# A minibinder for a Patescibacteria transcriptional repressor

The starting design is an 88-residue minibinder that lays its fourth strand alongside a strand of its target, a transcriptional repressor from the Patescibacteria group. Its first helix covers the neighboring nonpolar surface.

Target sequence: MQVTCIIIMRVNVYKNKILKLLERNHLLSIADIHNKIAGADYSTVYRNVDQLVSDNRIRKVVFDKGKIMYELSKDTDKHDHFLCLDCGDIEEINVSFRDLSLLSNHKVSDLLVRGLCGSCNQKV

Starting binder: GPPPADLRARARLVERDGDDRTWEIEIELRRDRRITADDIVAVLRALAEPMPLDRPADVVVPPADPTPTLPAVRRAGPLTLTVVITRQ

In silico complex, binder last:
Amino acid sequence: MQVTCIIIMRVNVYKNKILKLLERNHLLSIADIHNKIAGADYSTVYRNVDQLVSDNRIRKVVFDKGKIMYELSKDTDKHDHFLCLDCGDIEEINVSFRDLSLLSNHKVSDLLVRGLCGSCNQKV
Amino acid sequence: GPPPADLRARARLVERDGDDRTWEIEIELRRDRRITADDIVAVLRALAEPMPLDRPADVVVPPADPTPTLPAVRRAGPLTLTVVITRQ
């Protein structure tokens, strides 16, 4: 019984820490989260992130080459992502919140934009 | 050739999954300017009209309004979009 209580309590504590990290840092990988939470091993972070995804508290965002990042699922914060192909930076953009209702009987459900960011585009 | 246009977009279907279609869209600028969110919306609208989506589509998009009323995508030069479109 006591061991069960400790495990349940530790899972709840890490969930709240992960949510607060994603409030401050809009998009993080498991490695990023693990590096920012003292005392949590990698498997504990993974399980808590997986549970938060299942609970629809955060969402998984898959990028090219299997890069996986996570962000809060808040409905008012849905946004699209830009990936710089040179430096790998990811930026938040707002295309899907434009009026796309004129697309007849089609809905854009996911959008990823790839290119060069301003800094990388200015390299010669 | 076609009339002068700021954007050229080429779309190809890369995946079908049930009602979802995943498109890869290459966008080229003919002029040295910043691509904006309005430009991307204009490309998506232009492609949505002819969406008999079993083959590549190639469109020429008229210039978007240059008025900076919306947040711009911080990106100059060519872009590639990956778009999942669901038929309703």
């Amino acid at each position: 019984m006591q061991v069960t209580c400790i495990i349940i309590m530790r899972v709840n504590v890490y969930k709240n820490k992960i949510l607060k990290l994603l409030e401050r840092n809009h998009l993080l990988s498991i490695a990023d989260i693990h590096n920012k939470i003292a005392g949590a091993d990698y498997s504990t972070v993974y399980r808590n992130v997986d549970q938060l995804v299942s609970d629809n508290r955060i969402r998984k965002v898959v990028f090219d080459k299997g890069k996986i990042m996570y962000e809060l699922s808040k409905d008012t914060d849905k946004h699209d992502h830009f990936l710089c192909l040179d430096c790998g930076d990811i930026e938040e953009i707002n295309v899907s919140f434009r009026d796309l209702s004129l697309l007849s009987n089609h809905k854009v459900s996911d959008l990823l934009v790839r290119g060069l960011c301003g800094s990388c585009n200015q390299k010669v | 050739g076609p009339p002068p246009a700021d954007l050229r977009a080429r779309a190809r279907l890369v995946e079908r999954d049930g009602d979802d279609r995943t498109w890869e869209i290459e966008i080229e600028l003919r002029r040295d300017r910043r691509i904006t969110a309005d430009d991307i919306v204009a490309v998506l609208r232009a492609l949505a009209e002819p969406m008999p989506l079993d083959r590549p589509a190639d469109v020429v998009v008229p210039p978007a309004d240059p008025t900076p009323t919306l947040p711009a995508v911080r990106r100059a030069g060519p872009l590639t979009l990956t778009v999942v479109i669901t038929r309703q």

Binder T80, T82, V84, T86 and Q88 form backbone hydrogen bonds along the target from N105 to R114. Between them, L79, L81 and V83 meet a hydrophobic patch of target V108, L111 and V113. The helix touches target V95, L100 and L103, while binder E24 and D38 form salt bridges with target R114 and R98, respectively.

All structures and binding effects here are computed, not measured, and may be mistaken. Each round edits the parent sequence, meaning the best design so far, and is compared with it.

## Round 1

L79→R + Q88→S is strongly disfavored by the calculation. In the parent, L79 rests against target V113, and Q88 bonds to the backbone of target N105 and touches K107. The variant has no reliably predicted placement. A charge beside V113 is a plausible cause, though the edits are not tested separately.

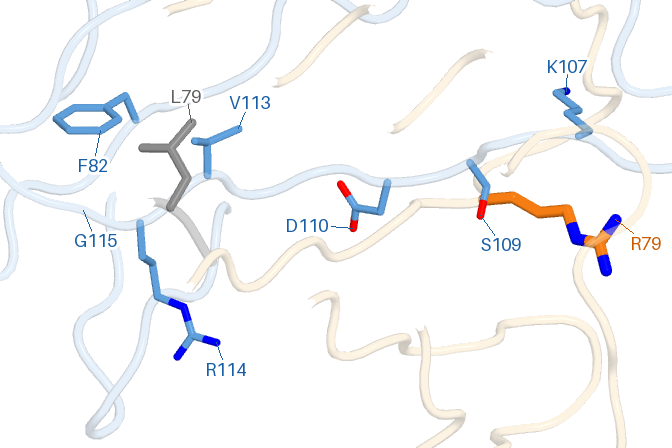
L79→R overlaid on the parent's pose near target F82 and V113, with the old side chain gray, the new one orange and target residues blue. Dashes in these pictures mark polar contacts in a single prediction; only those that persist from model to model count as bonds in the text.

## Round 2

With R45→Q + L79→K, predicted binding is sharply reduced. R45 touches target L103 in the parent, but the variant's contacts cannot be assigned. Both rounds that put a positive charge at binder position 79 fare badly, suggesting that target V113 needs a nonpolar partner.

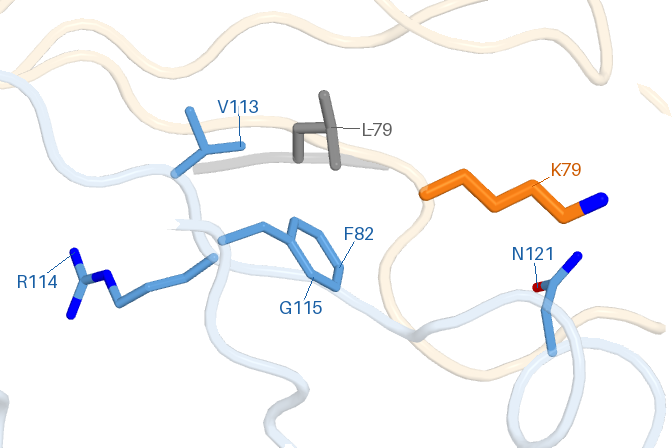
L79→K overlaid on the parent's pose near target F82, V113 and R114.

## Round 3

E49→L is predicted to be helpful and is carried forward. This helix glutamate has no consistent target partner, whereas leucine grazes target L103. Binder L44 also gains contact with target F97, and binder Q88 with target N105. Leucine probably suits these oily surroundings better than a carboxylate does.

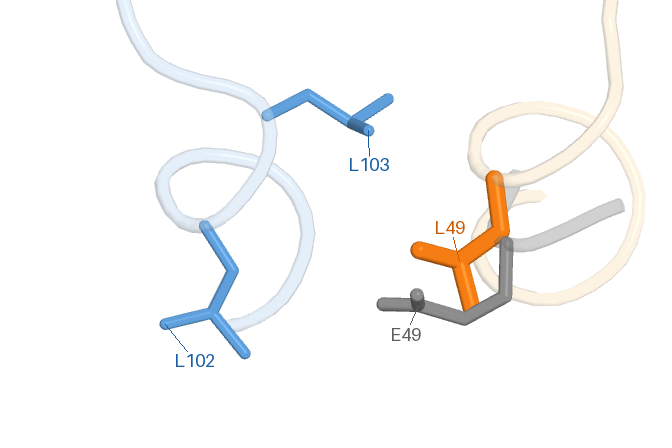
E49→L beside target L102 and L103.

## Round 4

E24→I + L49→F is computed to be highly unfavorable, and no dependable complex emerges. Isoleucine in strand 2 cannot keep the salt bridge to target R114, and phenylalanine may be too bulky beside target L103. Either could be responsible.

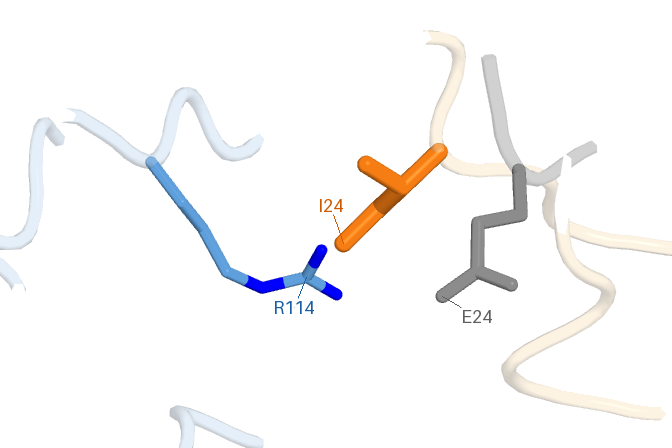
E24→I overlaid on the parent's pose beside target R114.

## Round 5

Predicted binding is improved by V73→D + T82→R, and both edits join the parent sequence. R82 keeps threonine's backbone pairing with target L112 but gives up its hydrogen bond to R114. The longer side chain lies against target L112, bonds to the V62 backbone and forms salt bridges with D64 and D110, which may outweigh repulsion from nearby R114. Binder loop residue 73 exchanges faint contacts with target F82 and V113 for one with G118. The contacts point toward arginine, but its contribution is not isolated.

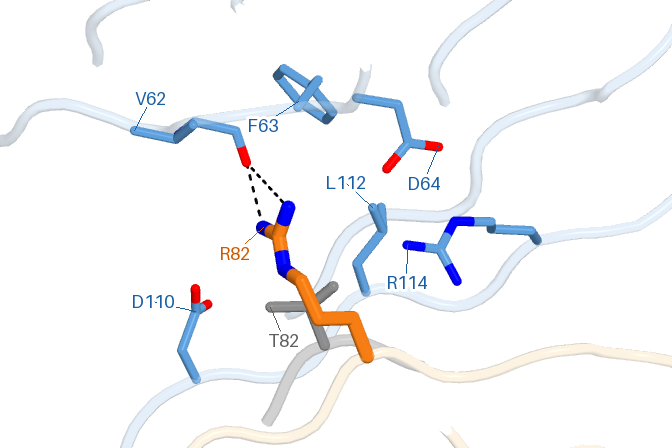
T82→R among target V62, D64, D110, L112 and R114.

## Round 6

L44→I leaves predicted binding essentially unchanged, so the parent keeps leucine. Either side chain reaches from the helix to target L100, suggesting some tolerance of shape here, although binder L79 loses contact with target V113.

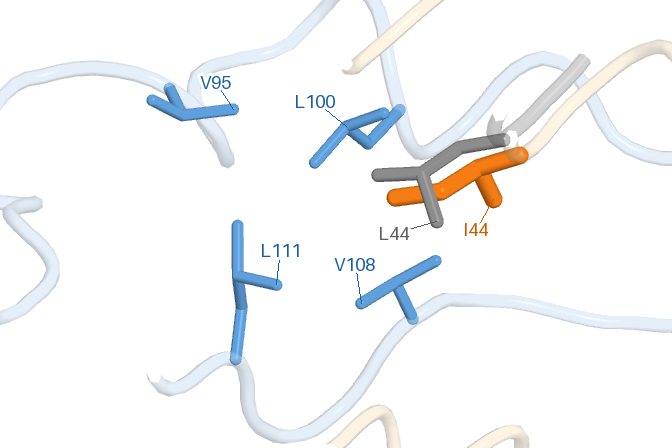
L44→I near target V95, L100, V108 and L111.

## Round 7

The predicted effect of E24→D + A76→F is negative. Aspartate retains the salt bridge to target R114, and loop residue 76 only brushes target N121 before and after. Binder R82, however, loses its bond to target V62 and its side-chain contact with L112. The cost may therefore be indirect, and it cannot be assigned to either edit.

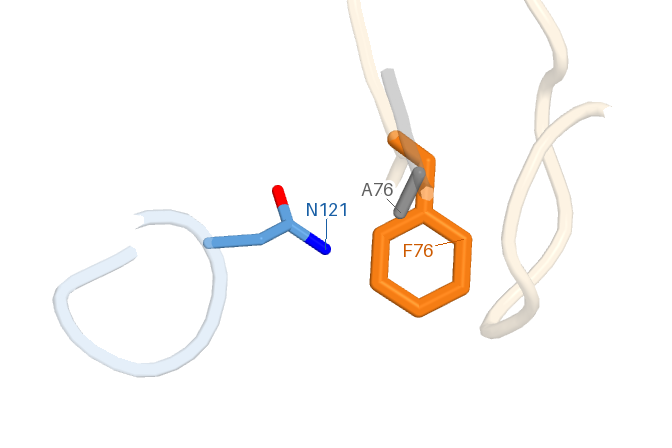
A76→F beside target N121.

## Round 8

A37→Y + T86→L is predicted to be very harmful. T86 pairs with the backbone of target K107 and hydrogen-bonds to S109, whereas leucine merely leans on K107. Helix residue 37 trades a glancing contact with target N94 for one with V95. The binder shifts, and its I40, R82 and R87 lose contacts. Losing threonine's hydroxyl may loosen the strand, or tyrosine's bulk may displace the helix.

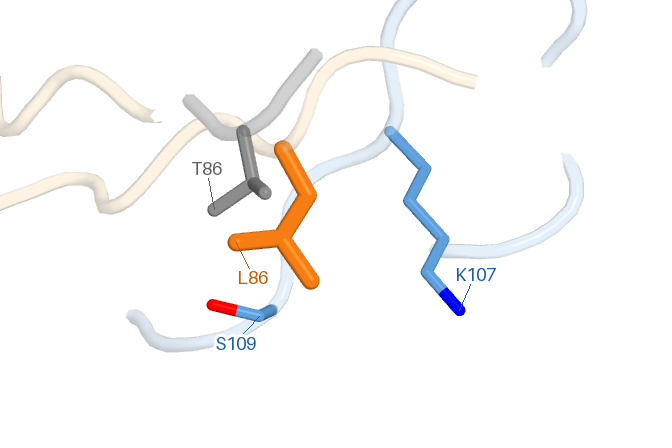
T86→L beside target K107 and S109.

## Round 9

The calculation strongly disfavors R75→D + R82→F and cannot place the variant with certainty. Loop residue R75 has no consistent partner in this parent. Phenylalanine cannot reproduce R82's salt bridges to target D64 and D110, a likely cost, though the charge reversal at 75 may also matter.

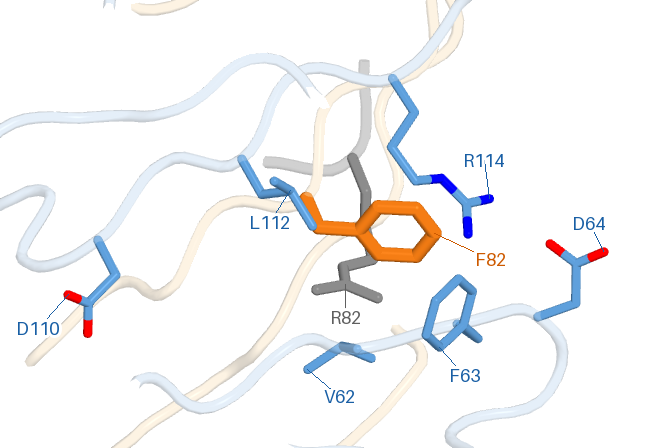
R82→F among target V62, D64, D110 and L112.

## Round 10

L49→P + L81→K has a large negative predicted effect, leaving no trustworthy bound structure. In the parent, L49 contacts target L103, and L81 sits against target L111 and V113. Proline may distort the helix, while lysine would bring a charge into the hydrophobic patch.

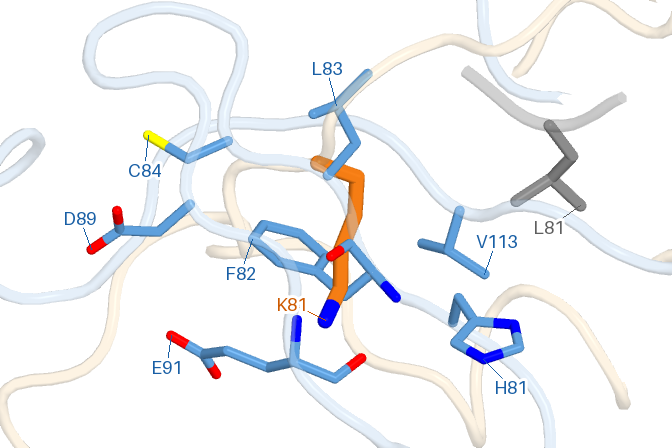
L81→K overlaid on the parent's pose near target F82, E91 and V113.

## Round 11

Predicted binding is greatly reduced by P71→D. The loop proline rests on target I93, while aspartate finds no lasting partner. Along the binder strand, T86 loses its hydrogen bond to target S109, although T80 and T86 gain packing contacts. Proline may supply both a nonpolar surface and a useful loop shape.

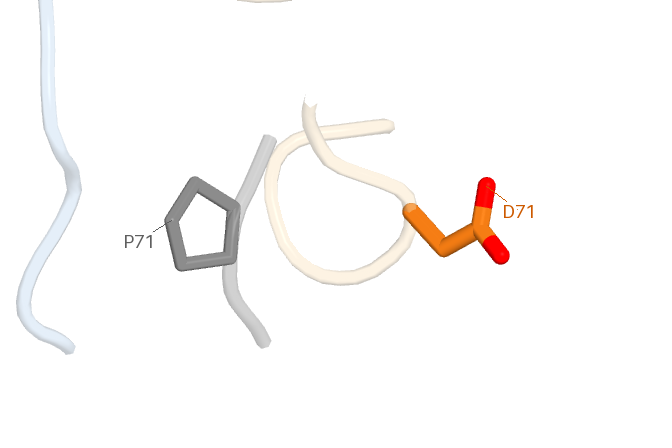
P71→D with the parent overlaid on the new pose and no target residue near enough to draw.

## Round 12

A37→S + L81→Y is computed to be very unfavorable, and the variant's position is unresolved. A37 only skims target N94, so the likelier problem is replacing L81, against target L111 and V113, with a larger, hydroxyl-bearing ring. Neither substitution at 81 is tested alone.

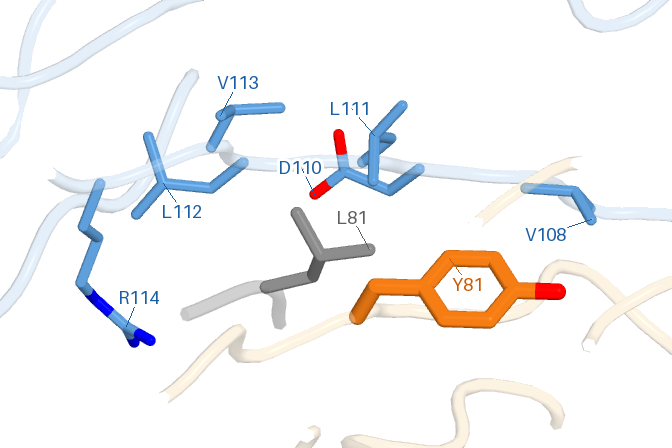
L81→Y overlaid on the parent's pose near target L111 and V113.

## Round 13

R45→E + P52→V is favored by the calculation, and both helix edits are kept. Residue 45 loses a hydrogen bond to the backbone of target D99 and gains no replacement. Valine reaches target L103 and H106, where proline has no regular contact. Binder A37, I40 and V41 now gather on target F97, although I40 leaves target V95 and L81 leaves target L111. Removing proline may let the helix seat better, but the edits share the result.

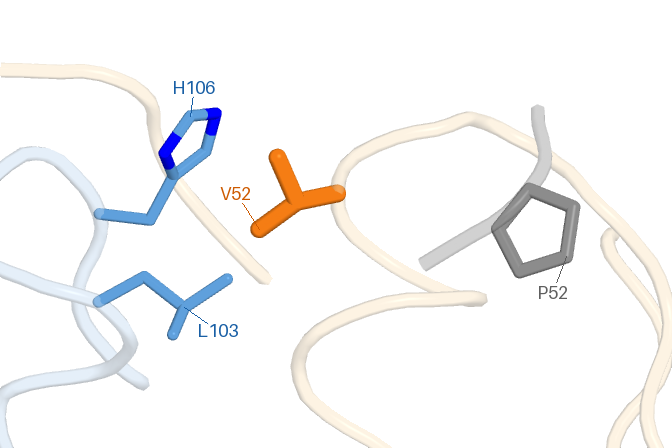
P52→V beside target L103 and H106, with the parent overlaid on the new pose.

## Round 14

For A37→N + I40→T, the predicted effect is strongly negative. Both positions lose target F97 and find no stable substitute. The binder shifts, V41 and L44 lose their hydrophobic contacts, and D58 replaces E24 as the partner of target R114. Polar side chains seem poorly suited to this helix face.

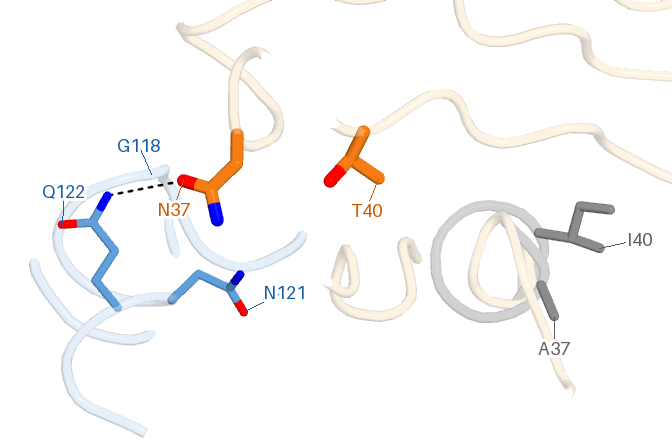
A37→N + I40→T with target G118, N121 and Q122, the parent overlaid on the new pose.

## Round 15

E24→L is predicted to be harmful. The salt bridge to target R114 gives way to a marginal contact, and the helix contacts rearrange, with A37 and I40 leaving target F97. This single edit supports a role for the negative charge. Round 7 hints, without isolating it, that glutamate's length matters too.

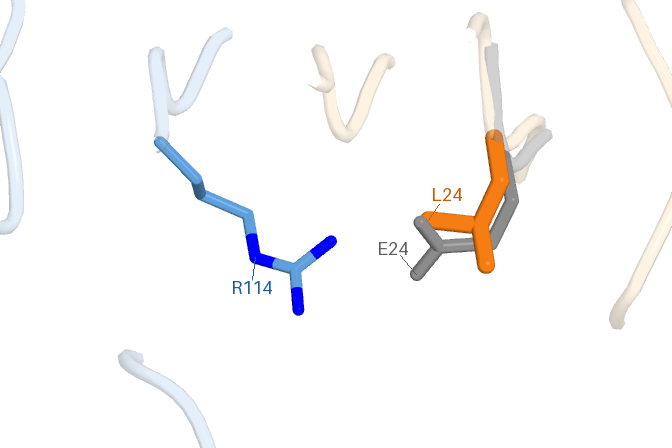
E24→L beside target R114.

## Round 16

R75→W reduces predicted binding. In this parent, R75 lies against target F82 and forms a salt bridge with E91. Tryptophan keeps F82 and adds target I93, but the bridge disappears, and binder A37, I40 and V41 lose target F97. The extra nonpolar contact apparently does not compensate.

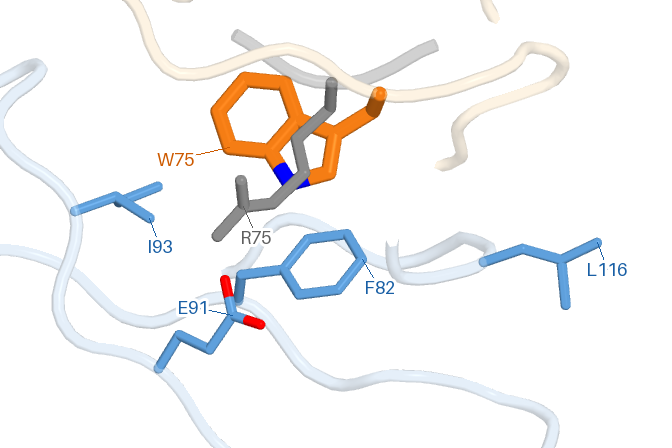
R75→W among target F82, E91, I93 and L116.

## The final design

The best design carries R45→E + E49→L + P52→V + V73→D + T82→R. Its predicted binding is greatly improved over the start, and its interface is modelled with confidence.

Final binder: GPPPADLRARARLVERDGDDRTWEIEIELRRDRRITADDIVAVLEALALPMVLDRPADVVVPPADPTPTLPADRRAGPLTLRVVITRQ

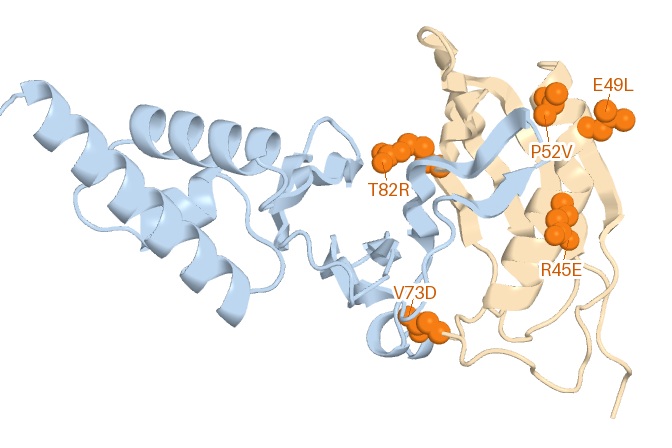
The final complex, with the target pale blue, the binder pale orange and side chains that differ from the start as orange spheres.

## What this target wants

The predictions favor a binder strand whose positions 80, 82, 84, 86 and 88 pair with the target backbone from N105 to R114. Aliphatic side chains at binder 79, 81 and 83 cover target V108, L111 and V113. On the strand's other face, the favored design has arginine at 82 reaching target D64 and threonine at 86 bonding to target S109.

They also favor a nonpolar helix face, with binder 37, 40 and 41 on target F97, 44 on L100, and 48, 49 and 52 around L103. At the edges, single edits support keeping binder E24 opposite target R114, R75 opposite target E91, and proline at 71.

The calculations argue against charges at binder 79 or 81, polar residues facing target F97, and removal of the edge salt bridges, although the first two lessons rest on paired edits. Added bulk is no shortcut either, since every variant that introduces an aromatic ring is disfavored.